A binder for the bacterial large ribosomal subunit protein uL23 faced a mixed chemical problem. The site combined nonpolar side chains, which favor burial, with charged groups and exposed backbone, which need polar partners when water is displaced.

Target sequence: MNIYDVIKKPLITEKTTIEKDNKNVVTFVVHNDANKIEIKQATEKLFKVKVDSVKTATVAGKVKRVGKTVGKRSNWKKAYVALQEGSTIDFFEV

The starting design was a 63-residue minibinder that presented two helices to this surface.

Starting sequence: DEYEEFLRDFKMNVRNIRMLIRRVRKSGSKKDINQLKAFIIMFIRLLRENKEFTKKVLKKILQ

Backbone model:
């Protein structure tokens, strides 16, 4: 998989911001087919950082009701990327 | 709705690029330049994958 297609966007929430500040873990929304090795390589090449470890989780898409029609959003994958000491990625929210 | 989610992602990318440009102007560090490049790549991907929403946003800005 092309490394520029692996990482979609940072996931910026109050919880992920705390994890970044306390544990140097950045959280991304990634391509559903991306594995831990691809995510590590993409993060290291894209941001020029060193990655200690990667954990992934698939999040179920929400069920939405629009009038009488019920739709479901696609599942999406998030990655918890622990950076090595001395490596950081900065995000600016709001 | 999907357009509102796109707008949030669009605004978030613009904000990060602006802040990283400010950092690069101040420090000129390789780290800040690399992170600016990363966000530009992610922004271009967002626009390319959402061409119709991008057209809609650009029409509003140019009016």
């Amino acid at each position: 998989m092309n490394i520029y297609d692996v990482i979609k966007k940072p996931l910026i929430t109050e919880k992920t911001t705390i994890e970044k500040d306390n544990k140097n873990v950045v959280t991304f929304v990634v391509h559903n087919d991306a594995n831990k090795i691809e995510i590590k390589q993409a993060t290291e090449k894209l941001f020029k950082v060193k990655v200690d470890s990667v954990k992934t989780a698939t999040v179920a898409g929400k069920v939405k009701r629009v009038g009488k029609t019920v739709g479901k959003r696609s599942n999406w994958k998030k990655a918890y990327v622990a950076l090595q000491e001395g490596s950081t990625i900065d995000f600016f929210e709001v | 709705d999907e357009y509102e989610e796109f707008l949030r992602d669009f605004k978030m990318n613009v904000r990060n690029i602006r802040m990283l440009i400010r950092r690069v102007r101040k420090s000129g560090s390789k780290k800040d330049i690399n992170q600016l490049k990363a966000f530009i790549i992610m922004f271009i991907r967002l626009l390319r994958e959402n061409k119709e929403f991008t057209k809609k946003v650009l029409k509003k800005i140019l009016q």

All structures and binding effects were predicted by computation, and none was measured. Each variant carried mutations in the binder and was compared with its parent, the best design up to that point.

## Variant 1: positions 9 and 15

Asp9 to Leu was combined with Arg15 to Val, both in helix 1. Asp9 had formed a salt bridge with target Lys9, while Arg15 had rested against target Val94 and hydrogen-bonded to its backbone. The modeled complex suggested that the pair loosened binding, and the parent was kept. No reliable bound arrangement emerged. Neither new side chain could make those polar interactions, a plausible cause, although the two effects could not be separated.

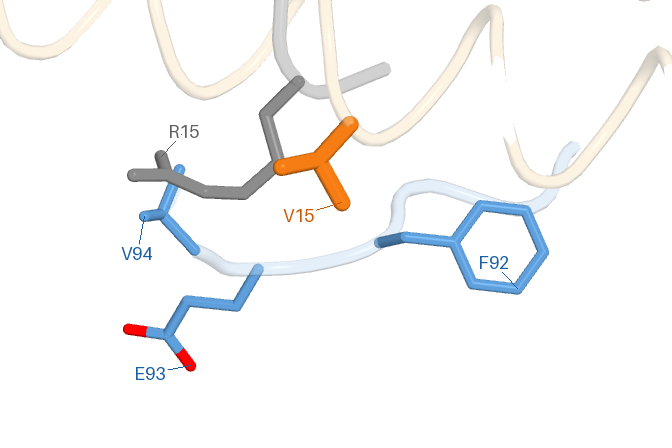
Arg15 to Val near target Phe92, Glu93 and Val94, with the old side chain in gray, the new one in orange and target residues in blue. These views use one predicted model apiece and draw its polar contacts as dashes; the description keeps to bonds found in a majority of the models.

## Variant 2: positions 2 and 11

Glu2 to Asp accompanied Lys11 to Arg. Glu2 had only grazed target Arg73, and Lys11 had no persistent partner. The variant was predicted to bind about as tightly as the parent and was not retained. Asp2 formed salt bridges with target Lys64 and Arg73, while Arg11 remained unengaged. Ion pairs at an exposed helix end may have gained little over solvation by water.

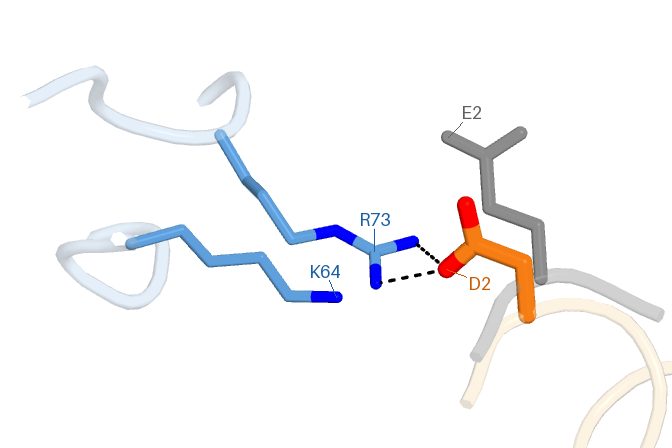
Glu2 to Asp beside target Lys64 and Arg73.

## Variant 3: position 5

Glu5 to Gln neutralized a side chain that had formed a salt bridge with target Arg73. The mutation seemed inconsequential for predicted binding, so the parent stood. Gln5 lost the bridge and merely brushed target Lys9, again suggesting that charge pairing with target Arg73 contributed little.

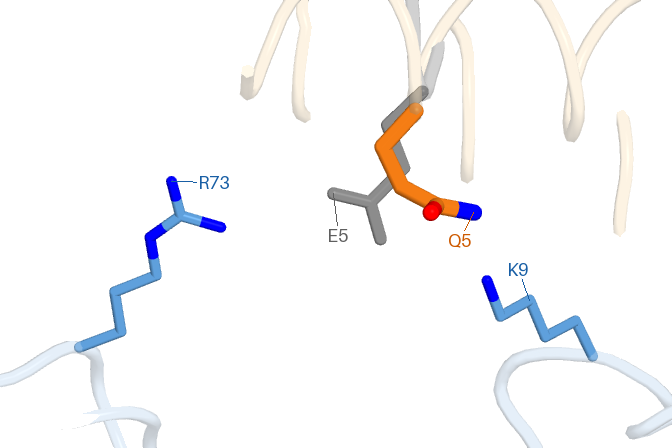
Glu5 to Gln with target Lys9 and Arg73.

## Variant 4: position 13

Asn13 to Phe replaced a helix 1 residue that had made no lasting contact with the target. Modeling placed the variant far above the parent, and it became the new parent. The ring lay against target Lys9 and Pro10, and binder Arg45 gained contact with target Asp5, including a backbone hydrogen bond. The phenyl group probably covered nonpolar surface, the lysine's methylene chain and the proline ring, that the small amide had left unused.

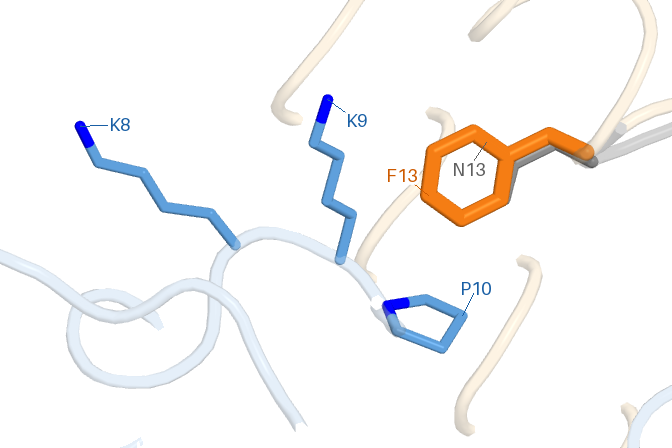
Asn13 to Phe alongside target Lys8, Lys9 and Pro10.

## Variant 5: positions 12 and 35

Met12 to Tyr was paired with Gln35 to Lys. Met12 had nestled against target Pro10, Ile12 and Val94; Gln35, in helix 2, had touched target Ile89 and hydrogen-bonded to the backbone of target Asp90. The pair greatly weakened predicted binding and was discarded. Tyr12 kept the same neighbors, and Lys35 kept the hydrogen bond but left Ile89. Binder Phe13 lost target Pro10, and binder Arg23 lost its salt bridge to target Asp90. Either the rigid ring or the added charge could have disturbed the fit.

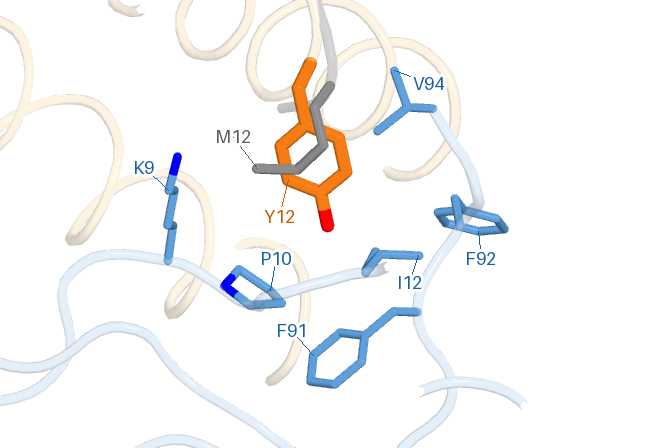
Met12 to Tyr among target Lys9, Pro10, Ile12, Phe91, Phe92 and Val94.

## Variant 6: position 42

Met42 to Lys altered a helix 2 residue that had lain against target Lys8, Pro10 and Phe47. The calculations indicated that it strongly disfavored complex formation, and the parent remained. The variant could not be placed on the target with confidence. Lysine resembles methionine in length, but burying its charge among nonpolar groups, close to a target lysine, was probably costly.

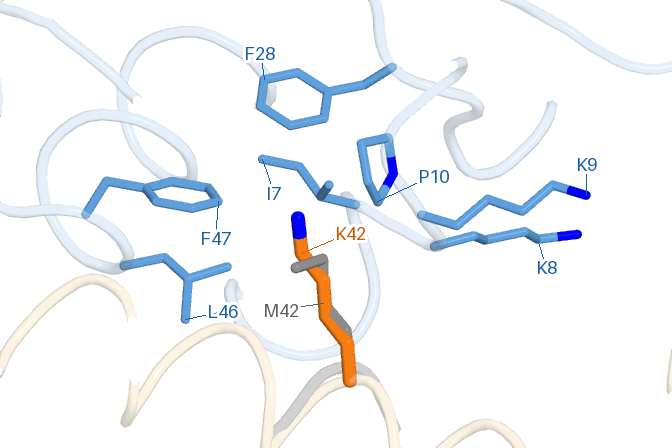
Met42 to Lys, overlaid on the parent's pose, among target Ile7, Lys8, Lys9, Pro10, Phe28, Leu46 and Phe47.

## Variant 7: positions 13 and 35

Phe13 to Asn was combined with Gln35 to Pro. Phe13 had covered target Lys9 and Pro10, and Gln35 had engaged target Ile89 and the Asp90 backbone. The modeled complex suggested far looser binding, so neither mutation was kept. No dependable binding geometry was found. Reversing the earlier gain at position 13 could have sufficed, though proline, which lacks a backbone NH, may also have distorted helix 2.

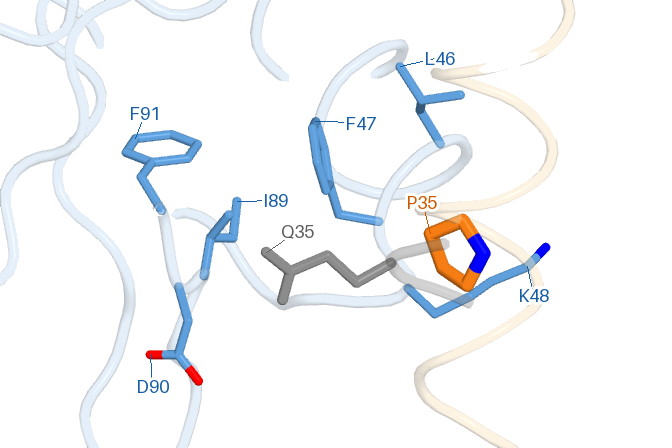
Gln35 to Pro, overlaid on the parent's pose, near target Leu46, Phe47, Lys48, Ile89, Asp90 and Phe91.

## Variant 8: positions 35 and 45

Gln35 to Arg accompanied Arg45 to Asn. Gln35 had contacted target Ile89 and Asp90, while Arg45 had hydrogen-bonded to the backbone of target Tyr4 and Asp5. The variant was predicted to bind less tightly than the parent and was dropped. Arg35 bonded instead to the backbone of target Phe47 and Thr88, and Asn45 held only the Tyr4 bond. Binder Lys31 also lost its salt bridge to target Asp90. The longer, charged residue at 35 may have disrupted this polar network, but its effect was not isolated.

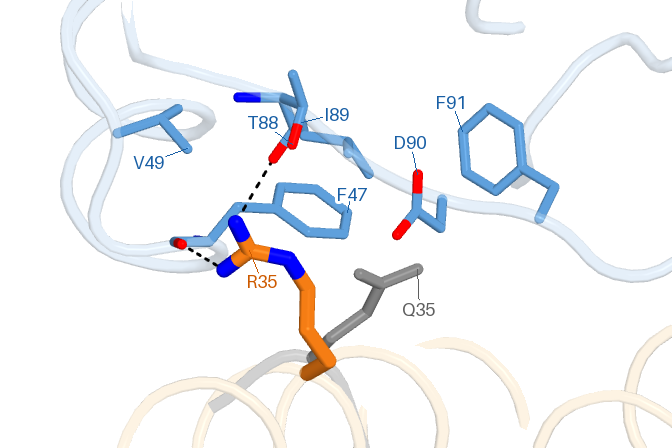
Gln35 to Arg with target Phe47, Val49, Thr88, Ile89, Asp90 and Phe91.

## Variant 9: position 41

Ile41 to Val shortened a helix 2 side chain that had leaned on target Tyr4 and Leu46. The change appeared immaterial to computed binding and was not carried forward. Valine reached both partners, so the extra carbon of isoleucine evidently added little.

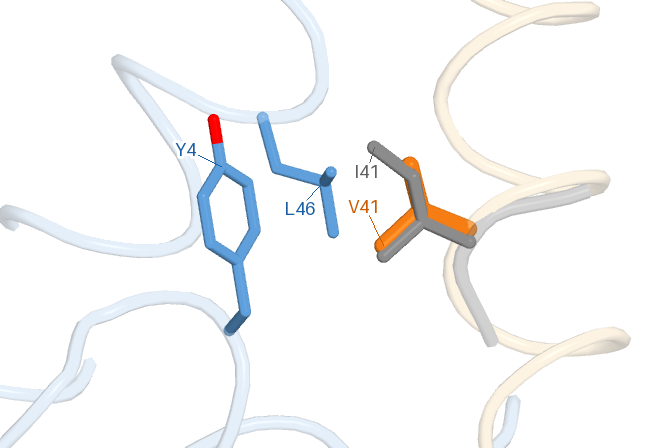
Ile41 to Val next to target Tyr4 and Leu46.

## Variant 10: position 12

Met12 to Ala truncated the side chain that had spanned target Pro10, Ile12 and Val94. Modeling placed this variant below the parent, which was retained. Ala12 made only glancing contact with Val94, and binder Arg45 shifted from target Asp5 to the backbone of target Lys8. A methyl group was probably too small to cover the nonpolar patch.

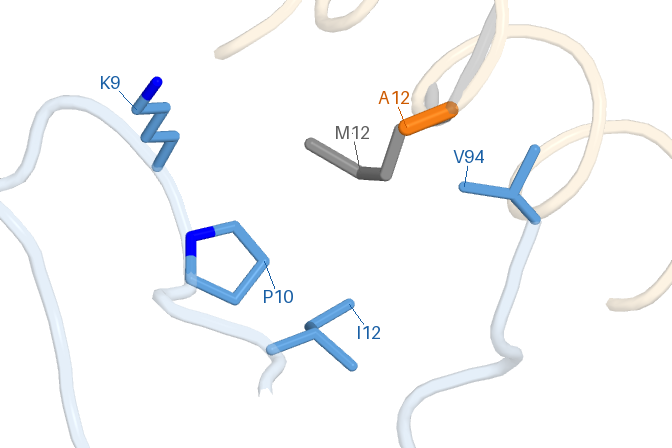
Met12 to Ala facing target Lys9, Pro10, Ile12 and Val94.

## Variant 11: positions 34 and 41

Asn34 to Ser was paired with Ile41 to Met. Asn34 had rested on target Lys48, and Ile41 on target Tyr4 and Leu46. Together the mutations improved predicted binding, and both entered the new parent. Ser34 kept Lys48 and added hydrogen bonds to the backbone of target Lys45 and Leu46, whereas Met41 retained only Tyr4. Nearby, binder Lys31 gained contact with target Lys48; in helix 1, Lys11 reached target Val94 as Met12 left it, and Phe13 left target Pro10. A small hydroxyl may have suited the backbone at the end of the target helix, but neither mutation was tested alone.

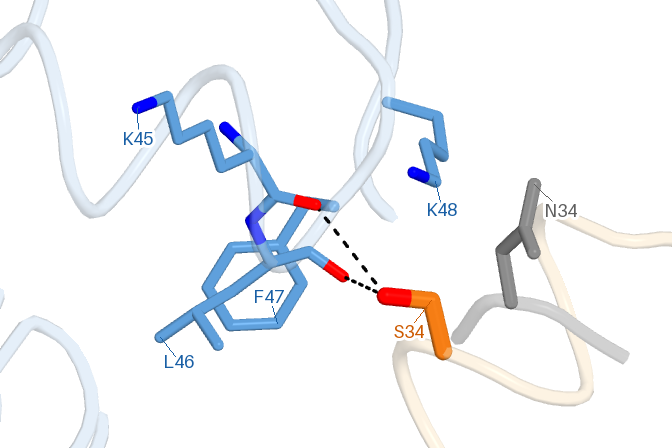
Asn34 to Ser beside target Lys45, Leu46, Phe47 and Lys48.

## Variant 12: positions 10 and 41

Phe10 to Tyr accompanied Met41 to Pro. Phe10 had no regular target partner, and Met41 had touched target Tyr4. The calculations indicated that the pair was neutral toward complex formation, and the parent stood. Tyr10 stayed unengaged, Pro41 scarcely reached Tyr4, and binder Lys37 lost its hold on that ring, while binder Glu5 gained a salt bridge to target Lys62. The contacts did not explain why a helical proline was tolerated.

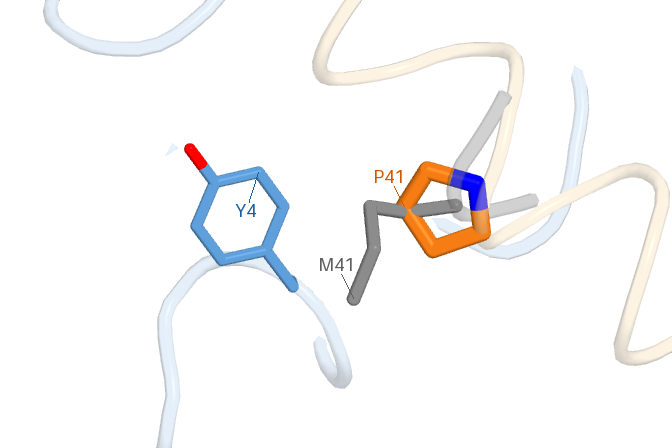
Met41 to Pro near target Tyr4.

## Variant 13: position 45

Arg45 to Glu reversed the charge of a residue that had hydrogen-bonded to the backbone of target Tyr4 and Ile7. The modeled complex suggested no change in binding, and the mutation was set aside. Glu45 had no sustained target contact. Arginine's bonds, which had shifted between variants, were probably worth little.

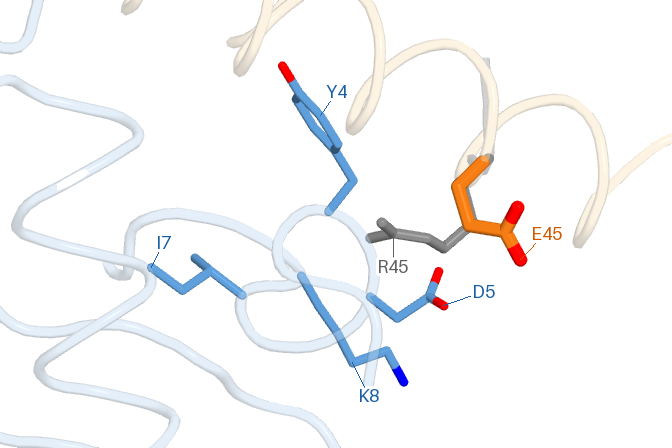
Arg45 to Glu with target Tyr4, Asp5, Ile7 and Lys8.

## Variant 14: position 15

Arg15 to Tyr replaced a residue that had lain along target Phe92 and Val94 and hydrogen-bonded to the backbone of target Glu93. The variant was predicted to bind less tightly than the parent and was rejected. Tyr15 contacted the same stretch without the hydrogen bond. Despite some gains elsewhere, binder Lys11 lost target Val94 and binder Ser34 lost target Lys45. A flexible, positive donor probably suited this end of the target chain better than a ring.

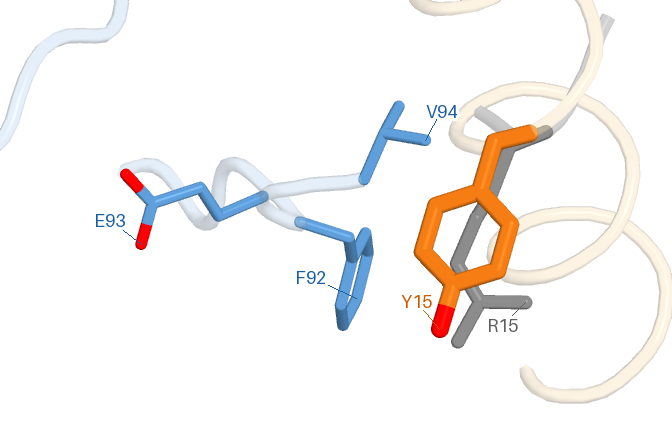
Arg15 to Tyr against target Phe92, Glu93 and Val94.

## Variant 15: position 37

Lys37 to Arg changed a helix 2 residue that had both leaned on and hydrogen-bonded to target Tyr4. The mutation seemed unfavorable to computed binding, so lysine stayed. Arg37 hardly reached Tyr4, and binder Ser34 lost its bond to target Lys45. Although charge was conserved, the broader guanidinium group apparently could not reproduce lysine's fit.

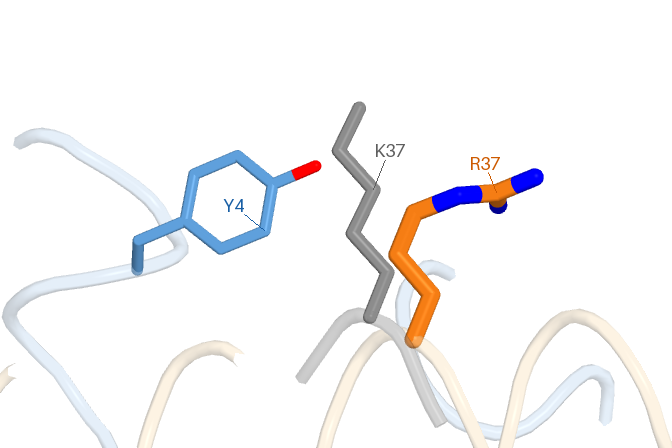
Lys37 to Arg beside target Tyr4.

## Variant 16: positions 35 and 39

Gln35 to Asn was combined with Phe39 to Met. Gln35 had contacted target Phe47 and bonded to the backbone of target Asp90; Phe39 had sat among target Pro10, Phe47 and Phe91. Modeling placed the variant level with the parent, which was kept. Asn35 preserved both interactions, and Met39 retained Pro10 and Phe91. Binder Ala38 picked up target Phe47, amid other small gains and losses. Conserving a neutral amide and a sizable nonpolar group probably sufficed.

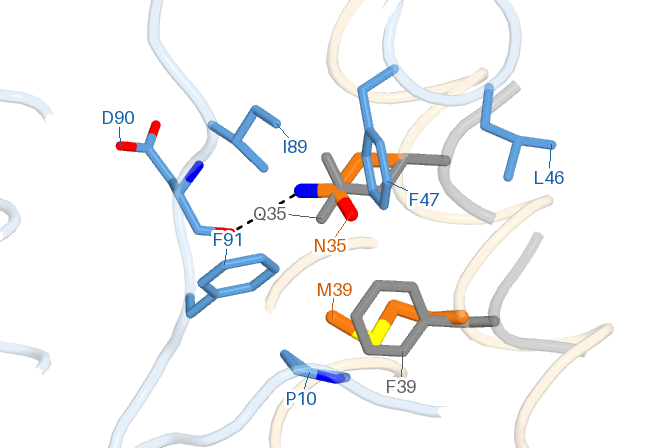
Gln35 to Asn and Phe39 to Met among target Pro10, Leu46, Phe47, Ile89, Asp90 and Phe91.

## Variant 17: positions 15 and 45

Arg15 to Lys accompanied Arg45 to Ile. Arg15 had engaged target Phe92, Glu93 and Val94, and Arg45 the backbone of target Tyr4 and Ile7. The pair had no appreciable effect on predicted binding and was not adopted. Lys15 gave up the nonpolar contacts but kept the Glu93 backbone bond. Ile45 only skimmed target Tyr4 and Asp5, and binder Lys37 lost Tyr4. This result was consistent with a preference for a positive donor at 15 and a permissive position 45.

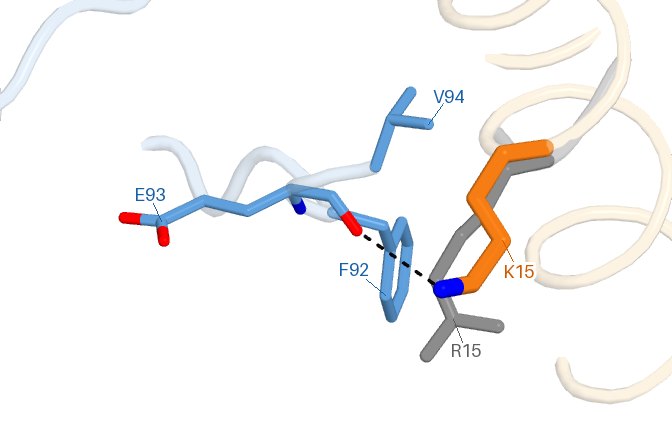
Arg15 to Lys near target Phe92, Glu93 and Val94.

## Variant 18: positions 19 and 35

Met19 to Phe was paired with Gln35 to Glu. Met19 had rested on target Phe92, and Gln35 had contacted target Phe47 and the Asp90 backbone. The calculations indicated that the pair disfavored complex formation, and the parent remained. Phe19 still met Phe92, but binder Leu20 lost it, and binder Arg15 lost its bond to target Glu93. Glu35 kept Phe47 without the hydrogen bond. A carboxylate cannot donate to a backbone carbonyl and may have been repelled by Asp90, although crowding by Phe19 was equally plausible.

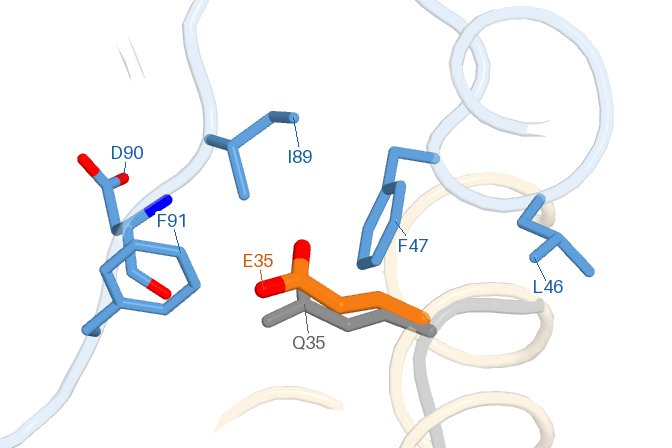
Gln35 to Glu with target Leu46, Phe47, Ile89, Asp90 and Phe91.

## What the predictions favored

The best design was variant 11, which carried Asn13 to Phe, Asn34 to Ser and Ile41 to Met. Its interface was modeled with confidence, and its predicted binding was far better than that of the starting design.

Final sequence: DEYEEFLRDFKMFVRNIRMLIRRVRKSGSKKDISQLKAFIMMFIRLLRENKEFTKKVLKKILQ

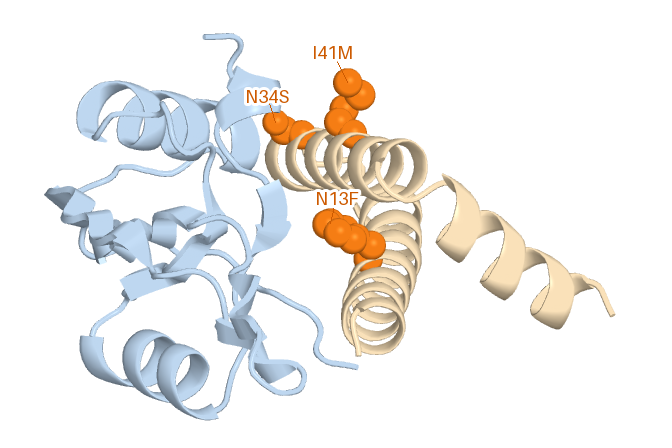
The final complex, with the target in pale blue, the binder in pale orange and the side chains that differ from the start as orange spheres.

The predictions favored nonpolar coverage of the target surface from Lys8 to Ile12 and the neighboring aromatic residues. On the binder, this meant phenylalanine at 13, methionine at 12 and 42, and a large nonpolar residue at 39. Binder Asn16, Met19, Leu20 and Arg23 surrounded target Phe92, though none was varied alone.

Around this core, the models favored polar groups matched to the target backbone: arginine or lysine at binder position 15, a neutral amide at 35, and serine at 34, the last supported only together with Met41. Lysine was preferred to arginine at 37. Positions 2, 5, 41 and 45 appeared tolerant.

The changes to avoid, by these predictions, were a positive charge at 42, truncation at 12 and tyrosine at 15. Charged residues or proline at 35 were also suspect, although each had been tested only alongside another mutation.